How does a protein loop grip a surface where greasy side chains lie among charged ones and stretches of exposed backbone? It has to cover the hydrocarbon while giving partners to the polar groups it takes out of water. That was the problem posed by this site on a bacterial riboflavin kinase, and the binder facing it was a nanobody. All structures and changes in binding described here came from modeling, and none has been tested by experiment.

The target sequence was: MQTVTGIITPHRGRGTRLGVPTINLPAPADIPDGVYAGYVQHQSNRYPAAVFVGAAITFGEQDRQIEAHIIDQTITLTGAVTIDLIKCIRPNQRFPNSEQLQQQMQSDIRVIKQCLQELSQNN

The nanobody started as: QVKLQQSGGGLVQPGGSLRLSCAASESISRPHVMGWYRQAPGNQRELVATITSGGSINYADSVKGRFTISRDNAKNTVYLQMNNLEPGDTAVYYCNLVVEYRPGLSYEYWGQGTQVTVSS

The predicted pose of the binder on its target:
């Protein structure tokens, strides 16, 4: 399990994508790119999350980001957060269209939920 | 669904110039990259130039100093000014749009392709 701590500030166009809450932080160099099952910790709460690690196109190839999507909840968080990366479920991919990307993301959420349920003893 | 409409291209002598245009059918609010790739017969499609929504530019080594990419945000259009053209620049040029959904995760659209022929 790897952890990343950061401060979430509200930014137009970055805090929520497609009406779903998201969290964006710079990615440490020692965390491999990929899609992870994980958690977002904020105050006394721990939320299951899909965590995406990779290069952000608009920041250049060396500007790596972590983005966490809280699963099954519409919650906007600000202030200090901790992201727990539990298990990489697949590598990053470029998709031939938005529909295929969105279909894969829905499958990822199902896989992540199952992964976190099965790893009930993982820390 | 975004569509990319290319224009420009044609036949030109070595040392000549051409300007390619690629218009996106709508503005793109997400982070994105636009640019050109080219493909000569029997070869793989190769990168020529890109420009990000934030303005960062990248060129293939083979075109640096000869080609200039630019964009007009009001027209959702990207341009490739090609100067001092060589026979090795002969190819079909494809406009490409890559839209970022999440870091490391993207999807793309391609233009129809424009033939550029450099011949004496």
């Amino acid at each position: 399990m790897q952890t990343v701590t950061g401060i979430i500030t509200p930014h137009r166009g970055r805090g929520t994508r497609l009406g779903v809450p998201t969290i964006n932080l710079p990615a440490p160099a020692d965390i491999p790119d990929g899609v992870y099952a994980g958690y977002v910790q904020h105050q006394s709460n721990r939320y299951p999350a899909a965590v995406f690690v990779g290069a952000a196109i608009t920041f250049g190839e060396q500007d790596r980001q972590i983005e966490a999507h809280i699963i099954d909840q519409t919650i906007t968080l600000t202030g200090a957060v901790t992201i727990d990366l539990i298990k990489c479920i697949r590598p990053n991919q470029r998709f031939p269209n938005s529909e295929q990307l969105q279909q894969q993301m829905q499958s990822d959420i199902r896989v992540i939920k199952q992964c976190l349920q099965e790893l009930s003893q993982n820390n | 669904q975004v569509k990319l409409q290319q224009s420009g291209g044609g036949l030109v002598q070595p040392g000549g110039s051409l300007r390619l245009s690629c218009a996106a059918s709508e503005s793109i609010s997400r982070p994105h990259v636009m640019g050109w790739y080219r493909q000569a017969p029997g070869n793989q499609r190769e990168l020529v130039a890109t420009i990000t929504s934030g303005g960062s530019i990248n060129y293939a080594d083979s075109v640096k100093g000869r080609f200039t990419i630019s964009r007009d945000n009001a027209k959702n259009t990207v341009y490739l000014q090609m100067n001092n053209l060589e026979p090795g620049d002969t190819a079909v040029y494809y406009c490409n749009l890559v839209v970022e959904y999440r870091p490391g995760l993207s999807y793309e659209y391609w233009g129809q392709g424009t033939q550029v022929t450099v011949s004496s």

Residues are numbered sequentially along each chain, without an antibody numbering scheme. At the outset, the nanobody's CDR3 loop made most of the contacts, reaching from the target's Ile57 and Glu67 across Phe52 to Arg94, Phe95 and Leu101. Each design was made from, and compared with, the best one so far, which we will call the parent sequence.

We began with H32W/P103R, which left predicted affinity about the same. In CDR1, Trp32 only grazed the target, as histidine had. In CDR3, Arg103 reached the target's Phe52 and made a backbone hydrogen bond to Glu67, but brought its positive charge near the target's Arg17, and the binder's Gly104 lost its backbone bond to Ala55. Gains and losses may have cancelled, and the parent sequence stayed.

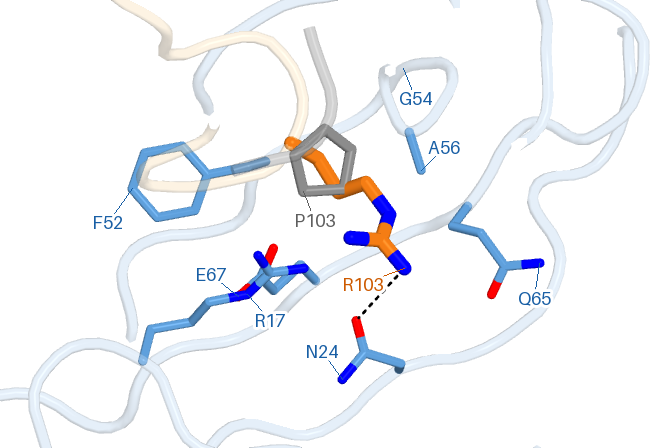
P103R near the target's Arg17, Phe52 and Glu67, with the old side chain gray, the new one orange and target residues blue. The close-ups each come from a single predicted structure, whose polar contacts are dashed; the text counts only contacts that most of the models share.

Next came G104R, and predicted affinity was much lower. The binder's Gly104, in CDR3, had bonded backbone to backbone with the target's Ala55, whereas the arginine design could not be placed reliably on the target. Glycine fits tight spaces and adopts unusual backbone angles, and either property might have been needed here.

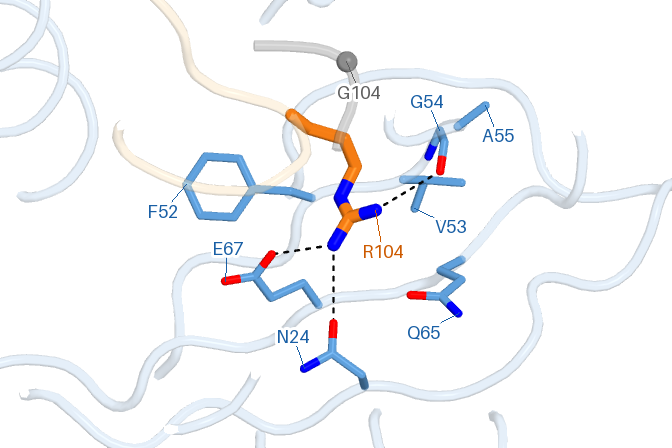
G104R beside the target's Phe52, Gly54 and Ala55.

Y101G/Y107K/E108Y also gave a much lower predicted affinity, with no dependable binding pose. These CDR3 substitutions removed the rings that had covered the target's Leu101 and Phe95, along with the salt bridge from Glu108 to the target's Arg94. The blame could not be divided among them.

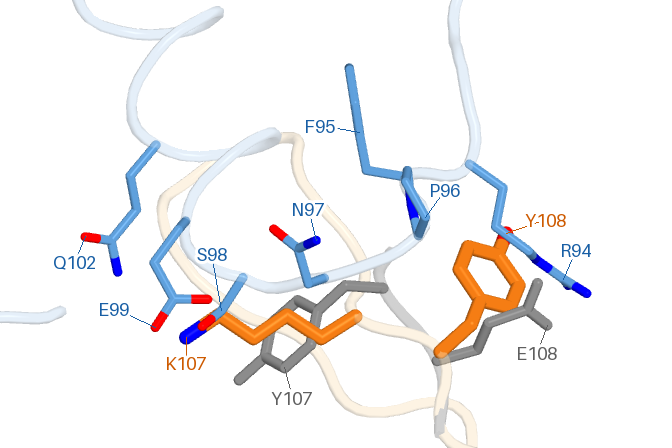
E108Y and Y107K, laid onto the parent's pose, near the target's Arg94, Phe95 and Ser98.

With Y107R/Y109F, predicted affinity fell steeply, and the pose was again uncertain. The binder's Tyr109 had only brushed the target's Ser98, while Tyr107 had rested against Phe95, Asn97, Ser98 and Leu101. Putting a flexible, charged chain on that partly hydrophobic patch was the likelier cause.

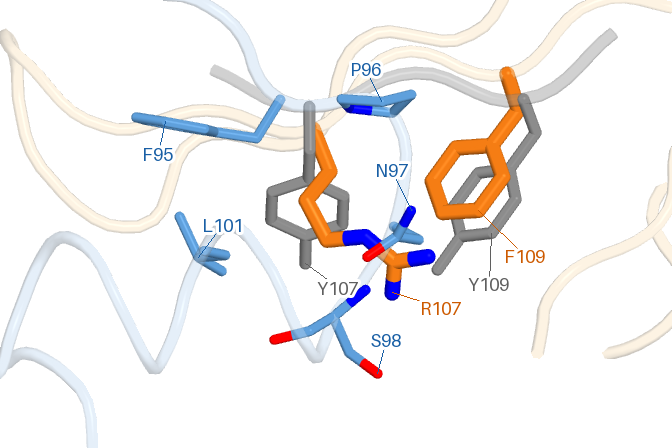
Y107R and Y109F near the target's Phe95, Ser98 and Leu101.

For R102K/P103A, predicted affinity was higher. Lys102 preserved arginine's salt bridge to the target's Glu67 and its contact with Phe52, and also reached Met105. Alanine, unlike proline, has a backbone NH to offer, and Ala103 formed a backbone hydrogen bond to Glu67. That may have outweighed the binder's lost contacts with the target's Leu18, although neither substitution was tried alone. This design became the parent sequence.

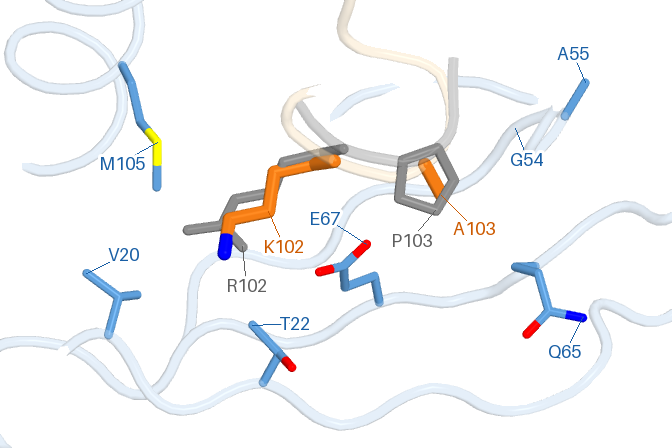
P103A and R102K with the target's Gln65, Glu67 and Met105.

R30L/V33G/L105G brought a much lower predicted affinity and no trustworthy pose. In CDR1, Arg30 had by then made little contact, but Val33 had leaned on the target's Ile57. In CDR3, Leu105 had lain against the target's Phe52, Phe95 and Leu101. The glycines probably left these hydrophobic surfaces uncovered and loosened the loops.

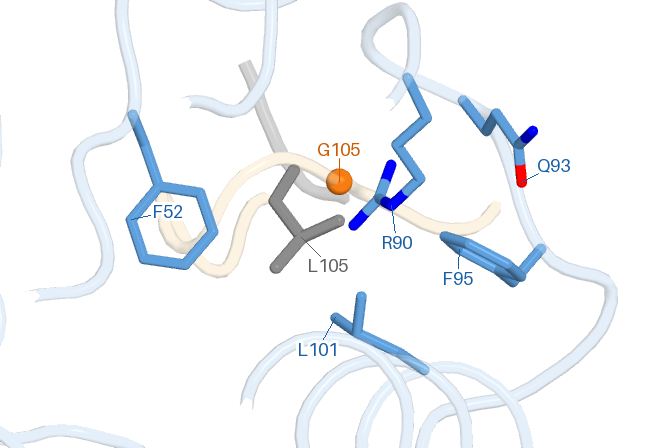
L105G among the target's Phe52, Phe95 and Leu101.

Then L105Q raised predicted affinity. Glutamine gave up leucine's contacts with the target's Phe95 and Leu101, but stayed against Phe52, touched Met105, and hydrogen-bonded to Arg90 and Asn92. Next door, the binder's Ser106 gained a backbone bond with the target's Gln93. A position that had looked simply hydrophobic evidently had a polar rim, which an amide could satisfy and leucine could not. Gln105 joined Lys102 and Ala103 in the parent sequence.

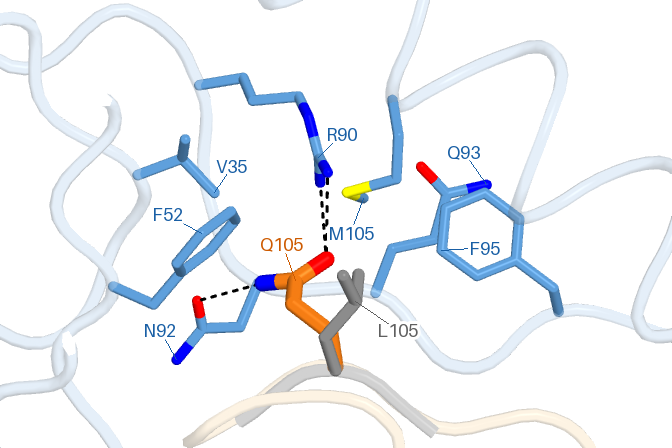
L105Q with the target's Phe52, Arg90 and Asn92.

Predicted affinity was far lower for Y101F/G104D/Y107M, whose placement on the target was unreliable. Phe101 dropped the hydroxyl from a ring that had touched the target's Leu101 and Met105, and Met107 removed the ring beside Phe95. Given the earlier arginine result, replacing the binder's Gly104 might have been enough by itself.

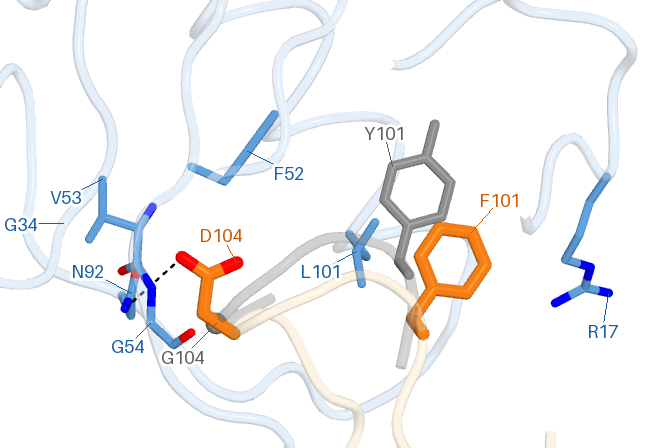
G104D and Y101F near the target's Phe52, Gly54 and Leu101.

S56N/G104L likewise lowered predicted affinity sharply. Ser56, in CDR2, had scarcely met the target, and asparagine found no lasting partner. Leu104 did contact the target's Phe52, Val53, Gly54 and Glu67, but the nanobody shifted. Its Glu100 lost a hydrogen bond to the Ile57 backbone, and its Lys102 no longer lay against Phe52 and Glu67. The added bulk seemed to win contacts by displacing its neighbors.

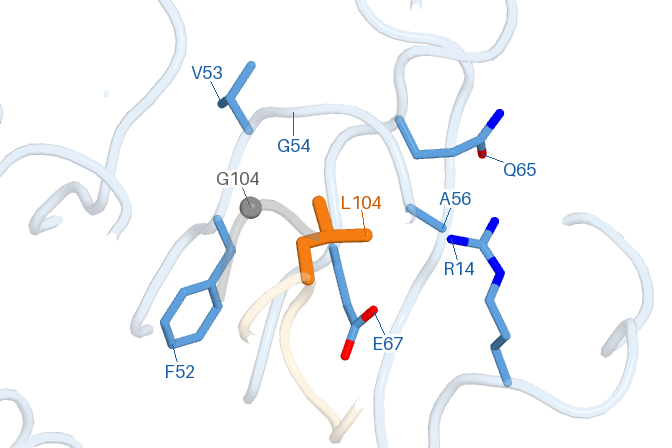
G104L against the target's Phe52, Val53, Gly54 and Glu67.

With S106G, predicted affinity was lower. This CDR3 serine had paired its backbone with the target's Gln93 and Phe95 and hydrogen-bonded to Arg94. Glycine retained only the Phe95 bond. Beyond supplying a hydroxyl, serine may have held the chain in the extended shape that such pairing requires.

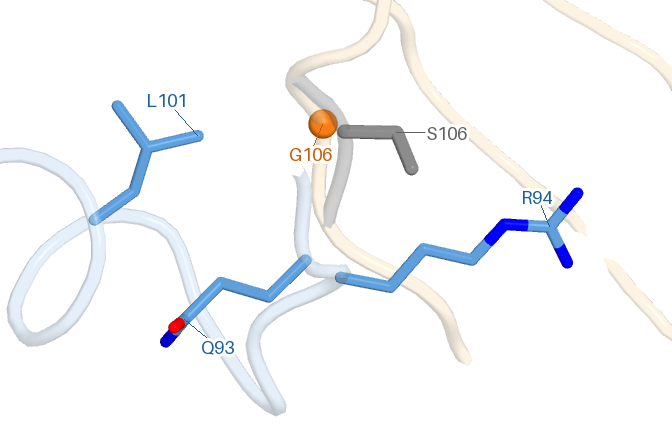
S106G beside the target's Gln93, Arg94 and Leu101.

E100D/Y101V/K102F reduced predicted affinity as well. The shorter Asp100 still bonded to the target's Ile57 backbone but lacked glutamate's salt bridge to Arg14. Val101 gained contacts with the target's Arg17 and Leu18 while losing Met105. Phe102 spread across a broad surface, including Phe52, yet could not form a salt bridge with Glu67. Wider contact apparently did not repay the lost charge pairing, though other contacts along the loop also slipped.

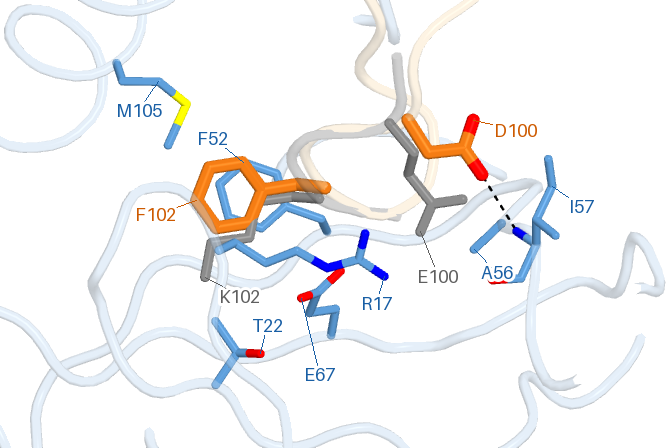
K102F and E100D with the target's Phe52, Ile57 and Glu67.

For G104T/Y107F, predicted affinity was much lower. Phe107 touched the same target residues as tyrosine had. Thr104, however, pressed against the target's Phe52, Val53 and Gly54 without glycine's bond to Ala55, and the binder's Glu100, Tyr101 and Lys102 each lost contacts. The resemblance to the leucine design pointed toward position 104.

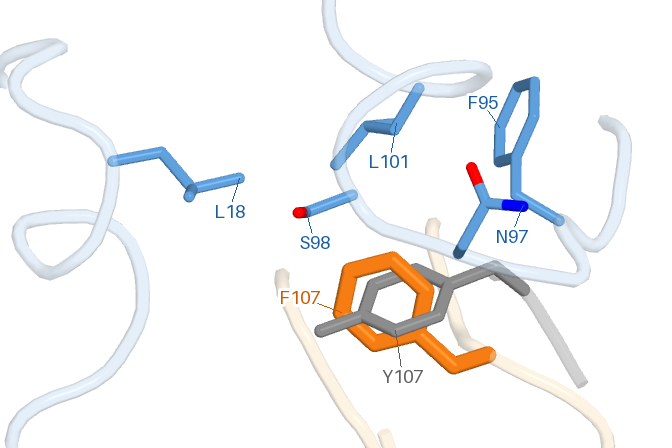
Y107F against the target's Phe95, Asn97, Ser98 and Leu101.

G54E/V98L made no appreciable difference to predicted affinity. In CDR2, Glu54 hydrogen-bonded to the target's Thr58 and touched Phe59, while Leu98 in CDR3 contacted Ile57 as well as Arg94. The binder's Ser106, meanwhile, lost its bond to Arg94. These positions seemed to have room for larger side chains, but the parent sequence was retained.

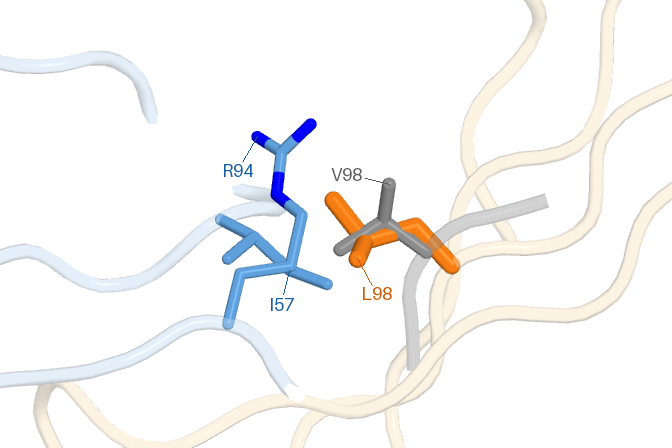
V98L between the target's Ile57 and Arg94.

Y101N/G104D produced a large drop in predicted affinity. Asn101 touched the target's Leu101 but fell short of Met105. Asp104 kept the backbone bond to Ala55 and added a hydrogen bond to Asn92, yet placed its negative charge near the target's Asp33. Repulsion and reduced hydrophobic cover could both have contributed, and keeping the Ala55 bond was not enough.

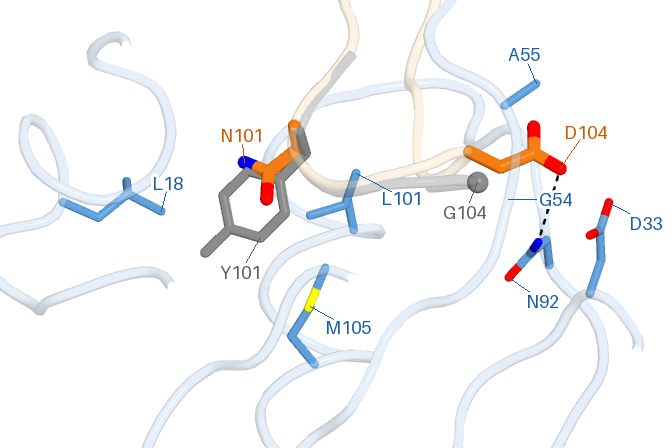
G104D and Y101N with the target's Asp33, Ala55, Asn92 and Leu101.

With G104N/Q105H/Y107H, predicted affinity was far lower, and no convincing pose emerged. The binder lost its glycine, the amide that had reached the target's Arg90 and Asn92, and the larger ring beside Phe95. Any of these might have unsettled CDR3.

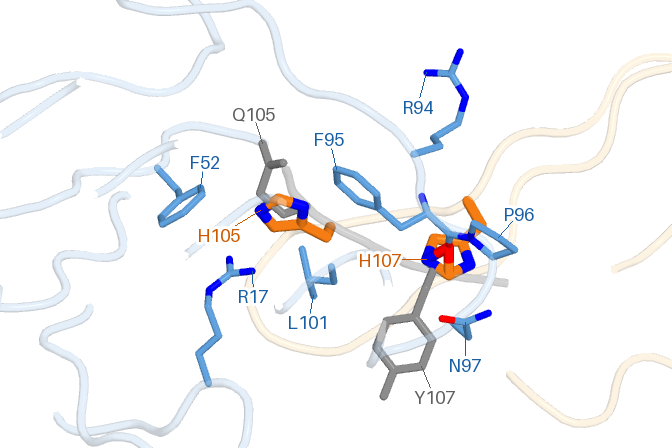
Q105H and Y107H near the target's Phe52, Phe95 and Leu101.

G54R/S56G/Y107W gave a higher predicted affinity. In CDR2, Arg54 lay against the target's Thr58 and Phe59, which glycine had hardly engaged, and Gly56 made no persistent contact. Trp107 met the same residues as tyrosine, perhaps covering them more fully, although the binder's Glu108 lost its salt bridge to the target's Arg94. The contacts did not reveal which substitution mattered most, and all were kept.

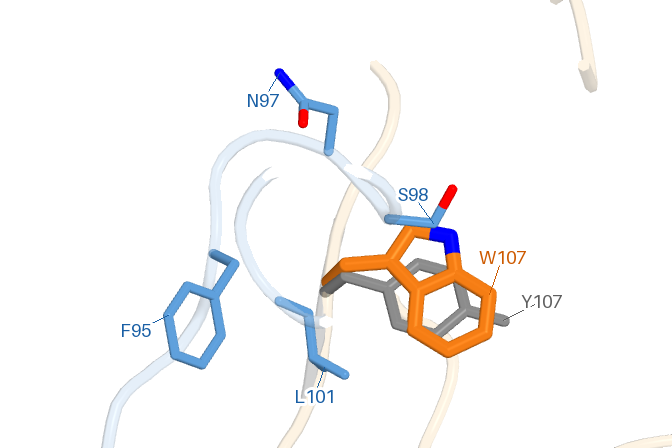
Y107W against the target's Phe95, Asn97, Ser98 and Leu101.

That design was the best overall, with a confidently modeled interface and a predicted affinity much higher than at the start. It carried G54R/S56G/R102K/P103A/L105Q/Y107W.

Its sequence was: QVKLQQSGGGLVQPGGSLRLSCAASESISRPHVMGWYRQAPGNQRELVATITSRGGINYADSVKGRFTISRDNAKNTVYLQMNNLEPGDTAVYYCNLVVEYKAGQSWEYWGQGTQVTVSS

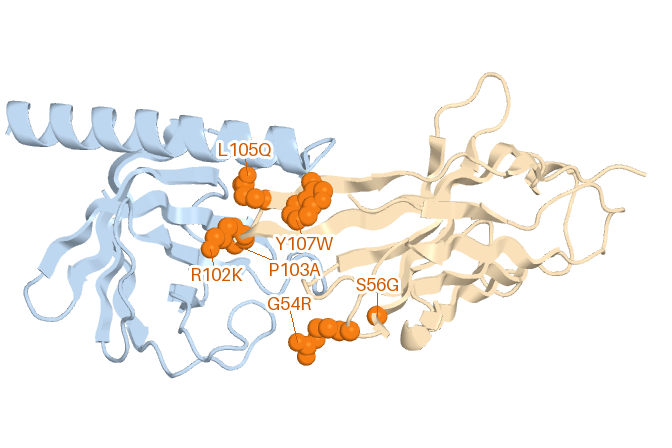
The final complex, with the target pale blue, the binder pale orange and side chains that differ from the start as orange spheres.

So what did this target want? The predictions favored a CDR3 that covered hydrophobic patches while satisfying the polar groups around them. That meant lysine at binder position 102 for the target's Glu67, together with alanine at 103, and glutamine at 105 to lie on Phe52 while bonding to Arg90 and Asn92. Serine at 106 and glutamate at 108 paired with the target's backbone around Phe95, and glutamate at 100 held the backbone of Ile57. Large aromatic side chains at 101 and 107 covered the target's Leu101, Met105 and Phe95, though these positions were never changed in isolation. CDR2 offered a further foothold from position 54 onto the target's Thr58 and Phe59.

Above all, the predictions favored leaving glycine at binder position 104, since every design that replaced it had much lower predicted affinity. They also argued against glycine at 106 and, less directly, against a charged chain at 107 or trading the charge at 102 for hydrophobic bulk.